Researcher: Let's begin with the surface the binder covers. The target is restriction endonuclease subunit R from a Bacteroidota bacterium, perhaps only one domain of it. Which part does the nanobody sit on?

Modeller: A largely greasy patch: the very start of the target chain, a proline-rich loop that runs into a strand, and parts of a helix and two other loops beside them. Everything here, poses and binding effects alike, is model prediction, and experiments could disagree.

Researcher: Here are the starting sequences, with residues numbered from the first one shown in each chain.
Target: MLQPLNLPPYPFKITDENGQLFLFDEIRKKEVVLTPEEWVRQHFVQYLIREKNYPRSLIRLEGGLRLHGRARRSDIVVFNNLGEKVLLVECKAPSVKINQSVFDQIARYNMVHRIALLAVTNGLQHYYCRIDHHNESFDFIEALPDYQ
Starting nanobody: QVQLVESGGGVVQPGRSLRLSCAASGSTFSNLYMGWYRQAPGKQRELVASISSSGSSTNYADSVKGRFTISRDNSKNTMYLQMNSLKPEDTAVYYCYALDLVFVSGTLWLYNVYWGQGTQVTVSS

Co-folded model of the target and the binder:
Amino acid sequence: MLQPLNLPPYPFKITDENGQLFLFDEIRKKEVVLTPEEWVRQHFVQYLIREKNYPRSLIRLEGGLRLHGRARRSDIVVFNNLGEKVLLVECKAPSVKINQSVFDQIARYNMVHRIALLAVTNGLQHYYCRIDHHNESFDFIEALPDYQ
Amino acid sequence: QVQLVESGGGVVQPGRSLRLSCAASGSTFSNLYMGWYRQAPGKQRELVASISSSGSSTNYADSVKGRFTISRDNSKNTMYLQMNSLKPEDTAVYYCYALDLVFVSGTLWLYNVYWGQGTQVTVSS
């Protein structure tokens, strides 16, 4: 569970209750069960805040996106000050392999959302793109832009 | 600062066993969450096994479950990986890691991450 990622180490409040680990989620303001995917999600939230200057107040977790009437849970959604969604992050456990083909599928699946930036991460590899919803295309980018 | 030194790697035939050791120095060993990663040529590194600071909680990759056992001896500041029934696909450089954890008012805080330099394990006929 606690394993190093390809992200800076960050301080977390972790509680051990009879061998089960819980992490205090500062965005949702509650204890969450610490799973491999949650470990990735919590690190990426801190990466956005501390390294990329995303305001904590604009980040949402477990805020589902709806597609064709079906609820779809997004891992991380970031808004701008106008209430528009500007970044979608899909987090996977470190054991889940992500390659260009898997990333392309996720990017196409998310094109119906009016969100310009997509990130997909398993904590060890990170993929980013800009989505052009008008032309139904996307461009791979090497780094996530800082919050503007 | 924590320094980690792996040992016990080598060349063995399929079906045989090896025991890796990771000796830690420079910090209180009982605070360290530790584990093993491995990286085969041309592949991404993957978690093999992890162990809590007390040794009470362990985790294994599915590919090694039932064959590998992680353990620790806090009196010797050493973590071990017993690798039984070795297969060619276990061939990799094995790295130990440590997460230095600090308790503050009963809450556990991740402090830092340390890596060993790696030890080669080769399983071939």

Modeller: The starting nanobody has no reliably predicted pose, so its contacts can't be read at first. It is the working design until something is predicted to beat it.

Researcher: The first candidate is W109Y, in CDR3. Does it retain less affinity for the target than the working design?

Modeller: Yes, it is predicted to retain less, by a plain margin. Y keeps an aromatic ring but is smaller than W. Neither version can be placed dependably on the target, so the contacts don't explain the drop. W109 stays.

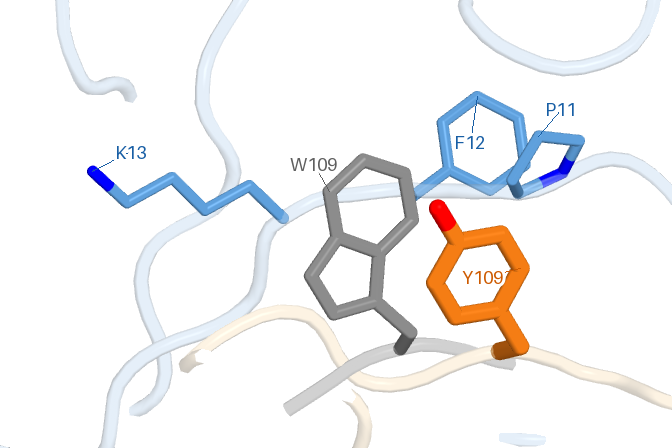
Close-up of W109Y near target residues P11, F12 and K13, with the old side chain gray, the new one orange and the target blue. Throughout, dashed lines are the polar contacts of just the one model drawn; the text follows the consensus of the predictions, so the two can differ.

Researcher: Next door in CDR3 is L108Q. What does that substitution do to binding?

Modeller: It enhances it in the predictions, by a large margin. L108 had no dependable placement, whereas Q108 rests against target P11 in a pose that can now be read. Q is polar where L is greasy, so polarity may suit this spot, though one proline contact hardly accounts for so big a gain. L108Q is carried forward.

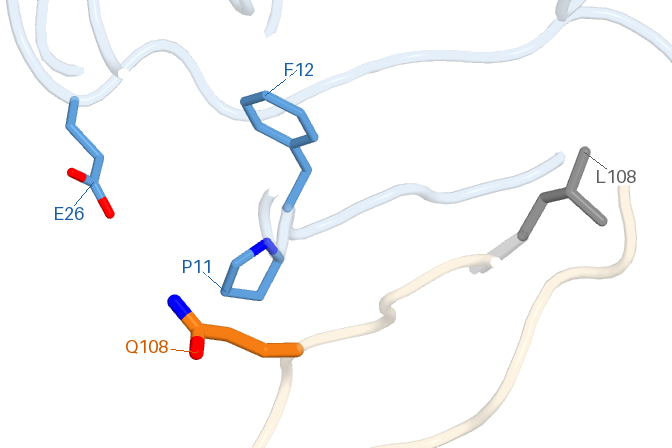
Close-up of L108Q near target residues P11, F12 and E26, with the old binder laid onto the new pose.

Researcher: Suppose someone swaps in Q108E on that design. Is it an upgrade for binding?

Modeller: No, a downgrade, and a large one by prediction. Q108 sits against target P11; with E108 the pose is no longer trustworthy. The two side chains are close in size, so the added negative charge is the likely culprit. Q108 stays.

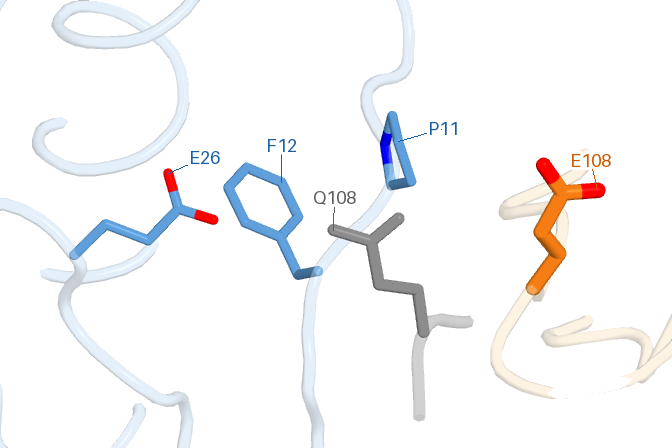
Close-up of Q108E near target residues P11, F12 and E26, with the variant laid onto the earlier design's pose.

Researcher: The next candidate is T107E, also in CDR3. Does it give the target a stronger partner than the working design?

Modeller: No, a much weaker one, as modelled. Both T107 and E107 lie against target K13, so the local contact survives. What goes is elsewhere: the binder's L47, in the framework, lets go of target P94 and S95. Opposite charges at 107 and K13 evidently don't make up for the larger, charged side chain. T107 stays.

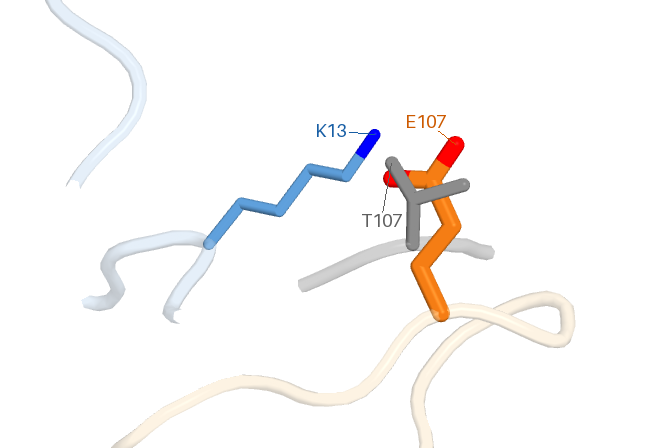
Close-up of T107E beside target residue K13.

Researcher: Now L101V, a slightly shorter greasy side chain in CDR3. Does the candidate gain or lose affinity?

Modeller: It loses affinity, with a large predicted drop. L101 sits snugly against target L2, while V101 only grazes it. The binder's L99 picks up target P4, but L47 again loses P94 and S95. The likely reason is size: V is too short to fill the space L does. L101 stays.

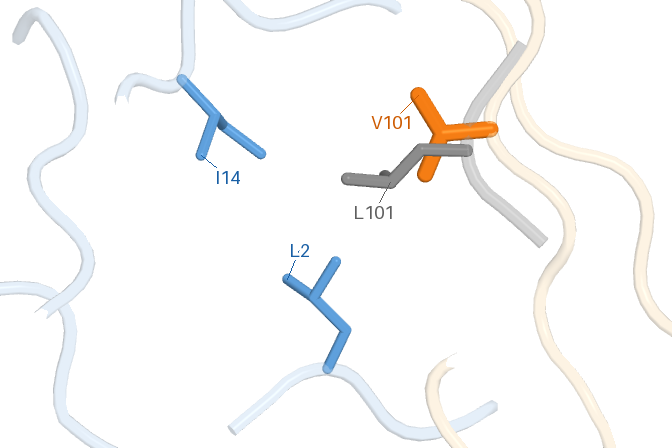
Close-up of L101V near target residues L2 and I14.

Researcher: Moving to CDR2, judge I51S. Does binding to the target drop?

Modeller: Yes, it drops far in the predictions. I51 makes only marginal contact with target M1, S51 makes none that lasts, and the whole pose changes. Trading a greasy side chain for a small polar one may matter, but so slight a contact doesn't explain so large a loss. I51 stays.

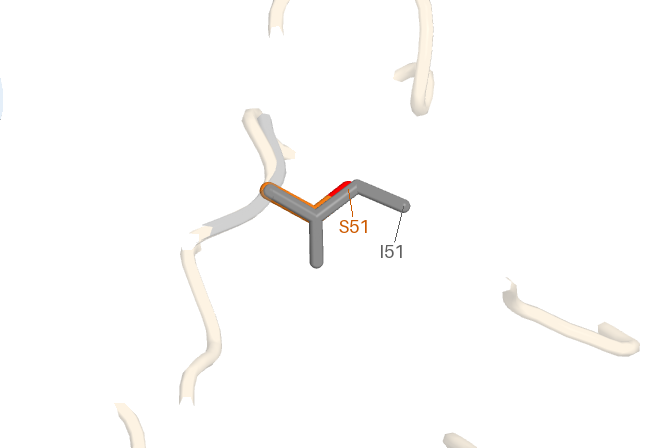
Close-up of I51S, with the old binder laid onto the new pose and no target residue close enough to be drawn.

Researcher: The next candidate pairs Y33K in CDR1 with S52E in CDR2. Does it retain less affinity than the working design?

Modeller: Yes, far less is expected. Y33 lies against target L2 and L21, and S52 lightly meets M1. With K33+E52 neither residue can be placed with any certainty. Putting a charge where an aromatic ring met two leucines is a plausible cause, but the pair was tried together, so the blame can't be divided. Y33 and S52 stay.

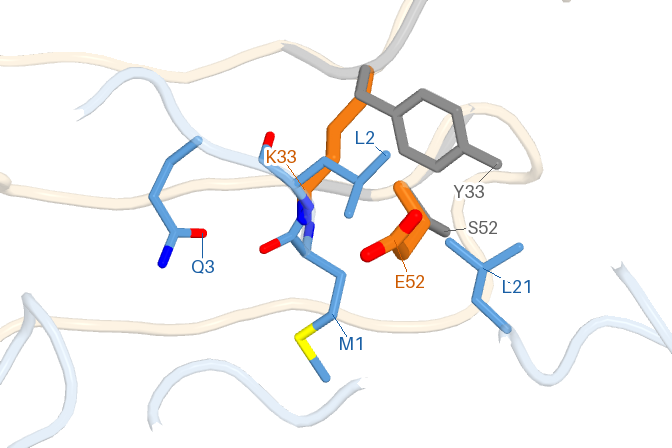
Close-up of Y33K+S52E near target residues M1, L2, Q3 and L21, with the variant laid onto the earlier design's pose.

Researcher: Back in CDR3, explain what Y97D does to binding.

Modeller: It is predicted to impair it, plainly though not drastically. Y97 covers target Q3 and P4. D97 leaves both, brushes P9 instead, and the binder settles in a different pose. A small, charged side chain probably can't replace the broad aromatic face against that proline. Y97 stays.

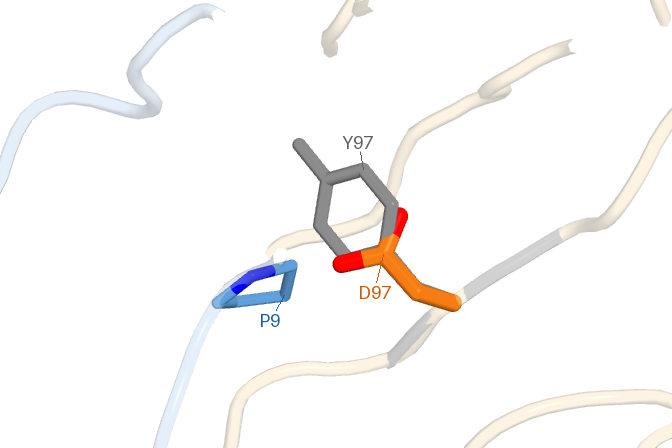
Close-up of Y97D near target residue P9, with the old binder laid onto the new pose.

Researcher: Suppose L110K is swapped in, again in CDR3. Would that be an upgrade?

Modeller: No, a downgrade, and a large one in the model. L110 nestles against target P9, Y10 and P11. With K110 there is no pose to rely on. A positive charge likely sits badly in such a greasy setting. L110 stays.

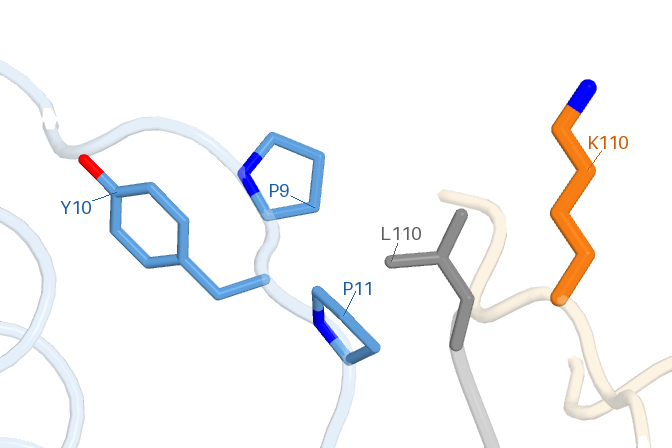
Close-up of L110K near target residues P9, Y10 and P11, with the variant laid onto the earlier design's pose.

Researcher: And L110M, at the same position? Is that a stronger partner for the target?

Modeller: Yes, a plainly stronger one by prediction. M110 keeps all three neighbours, target P9, Y10 and P11. Elsewhere, L99 gives up target Q3 and T107 gives up K13, so the contact list doesn't explain the gain. M is greasy like L but more flexible, which may help it fit. The working design now carries L108Q+L110M.

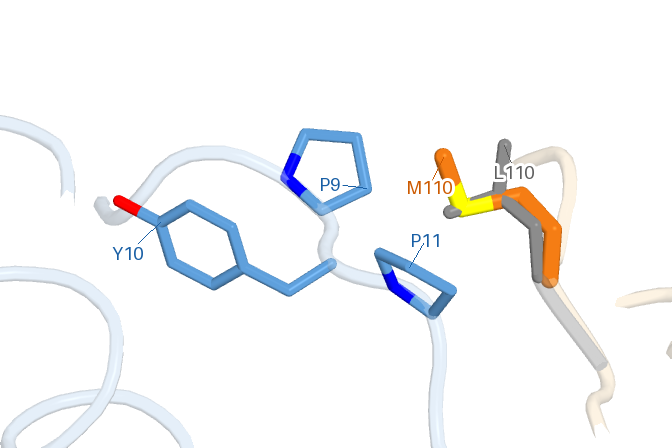
Close-up of L110M near target residues P9, Y10 and P11.

Researcher: On that design, the next candidate is Q108E+W109L. Does it gain or lose affinity?

Modeller: It loses affinity, by a large predicted margin. Q108 had only light contact with target P11, F12 and K13; E108 forms a salt bridge with K13. W109 made a backbone H-bond with F12, used its side chain to H-bond the backbone of I14, and rested on I14. L109 still rests on I14 and has a backbone H-bond there, but the other two bonds are gone, as is one from the binder's S50 to the backbone of M1. Those losses may outweigh the salt bridge, though the pair doesn't show which substitution does the harm. Neither is kept.

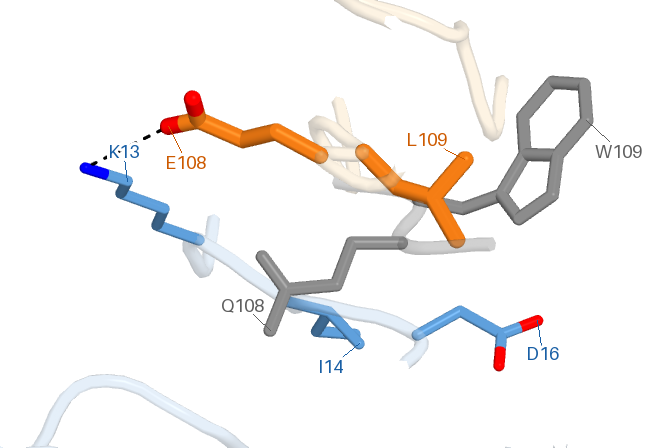
Close-up of Q108E+W109L near target residues K13, I14 and D16, with the old binder laid onto the new pose.

Researcher: Then take Q108E alone, now with M110 in place. Does binding drop?

Modeller: Yes, and again the predicted drop is large. Q108's light contacts with target P11, F12 and K13 give way to a pose that can't be trusted. So changing L110 to M doesn't make room for E108, and its charge remains the likeliest problem. Q108 stays.

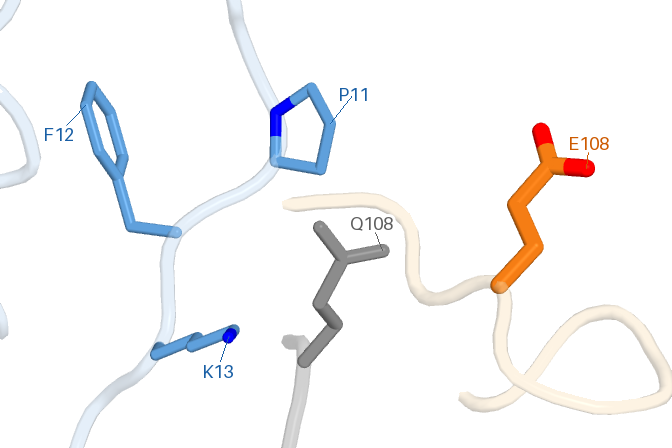
Close-up of Q108E near target residues P11, F12 and K13, with the variant laid onto the earlier design's pose.

Researcher: Does L99I, in CDR3, retain less affinity than the working design?

Modeller: No, it is predicted to retain about the same. L99 sits on target L2; I99 sits on L2, Q3 and P4. The binder's Y97 also gains an H-bond to the backbone of L2, while S50 loses its bond to the backbone of M1. L and I are equally greasy and alike in size, which fits an even result. L99 stays.

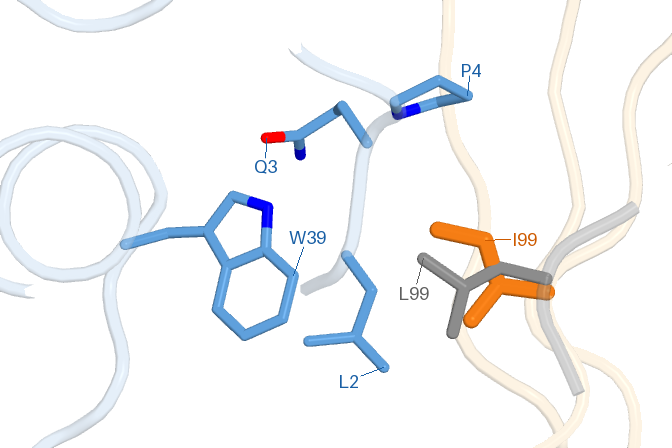
Close-up of L99I near target residues L2, Q3, P4 and W39.

Researcher: What about W109L by itself? What does it do to binding?

Modeller: It impairs it, by a plain margin in the predictions. L109 keeps the backbone H-bond with target F12 and still rests on I14, but L has no polar group to replace the side-chain H-bond W109 made to the backbone of I14. M110 also comes away from P9 and Y10, while L99 picks up Q3. W109 stays.

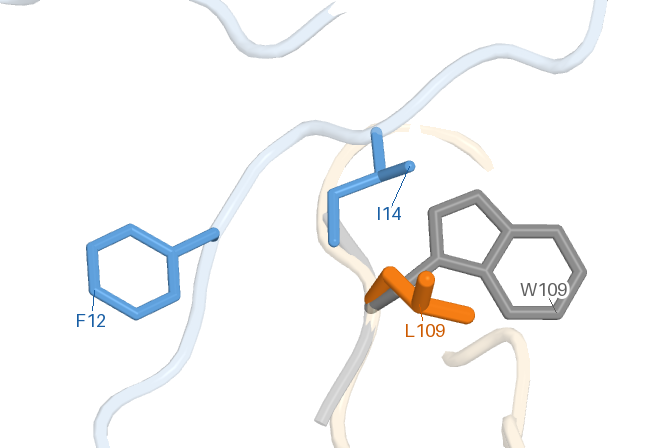
Close-up of W109L near target residues F12 and I14.

Researcher: The next candidate joins N31S, in CDR1, to Q108E. Is it an upgrade?

Modeller: Yes, a plain upgrade, as predicted. E108 now rests firmly against target P11, where Q108 had only light contact. Neither N31 nor S31 holds any lasting contact with the target. Since Q108E alone does badly on this same design, E108 seems to depend on S31, but the contacts don't show how, and N31S has no test by itself. Both substitutions are carried forward.

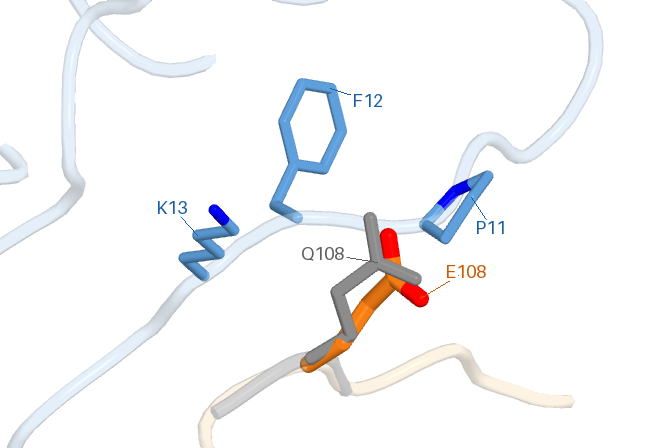
Close-up of Q108E, from the N31S+Q108E candidate, near target residues P11, F12 and K13.

Researcher: So which design ends up on top?

Modeller: That last one. Relative to the start it carries N31S+L108E+L110M, and it is predicted to bind far better, with a confidently modelled interface.
Final nanobody: QVQLVESGGGVVQPGRSLRLSCAASGSTFSSLYMGWYRQAPGKQRELVASISSSGSSTNYADSVKGRFTISRDNSKNTMYLQMNSLKPEDTAVYYCYALDLVFVSGTEWMYNVYWGQGTQVTVSS

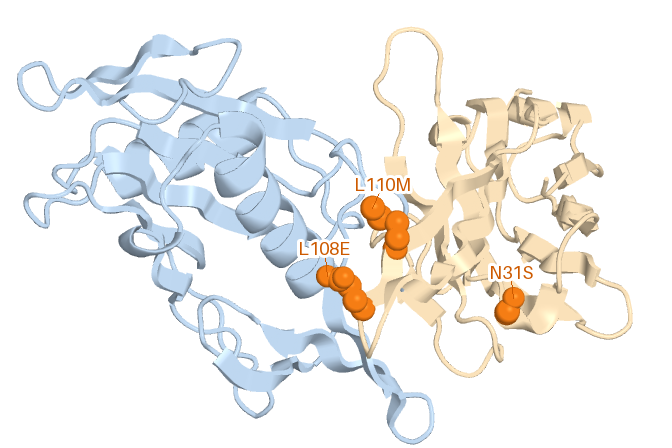
The whole final complex, target pale blue and binder pale orange, with the side chains that differ from the start shown as orange spheres.

Researcher: What does this target want from a binder, then?

Modeller: The predictions favor a greasy, well-fitted CDR3. Around the start of the target chain, keep aromatic Y97, either L or I at 99, and full-length L101, since even V falls short. Against target P9, Y10 and P11, position 110 wants an uncharged greasy side chain, with M ahead of L and K far behind. Position 109 wants W: L does worse, and so does Y, though Y was tried only before there was a readable pose.

Outside CDR3, I51 is worth keeping. Y33 probably is too, resting on target L2 and L21, but its only test came joined to S52E. In the final model, L47 covers target Q3, P94 and S95, and Y111 rests on P9, W39 and H43 and H-bonds to H43. Neither was varied, so their importance is inferred from contacts alone.

Be wary of new charges. K110 and D97 do worse, and E107 fails even beside target K13. Position 108 is subtler: Q beats L, while E is predicted to help only alongside S31. Judge E108 with its partner, and don't count on a salt bridge to K13 to rescue a design.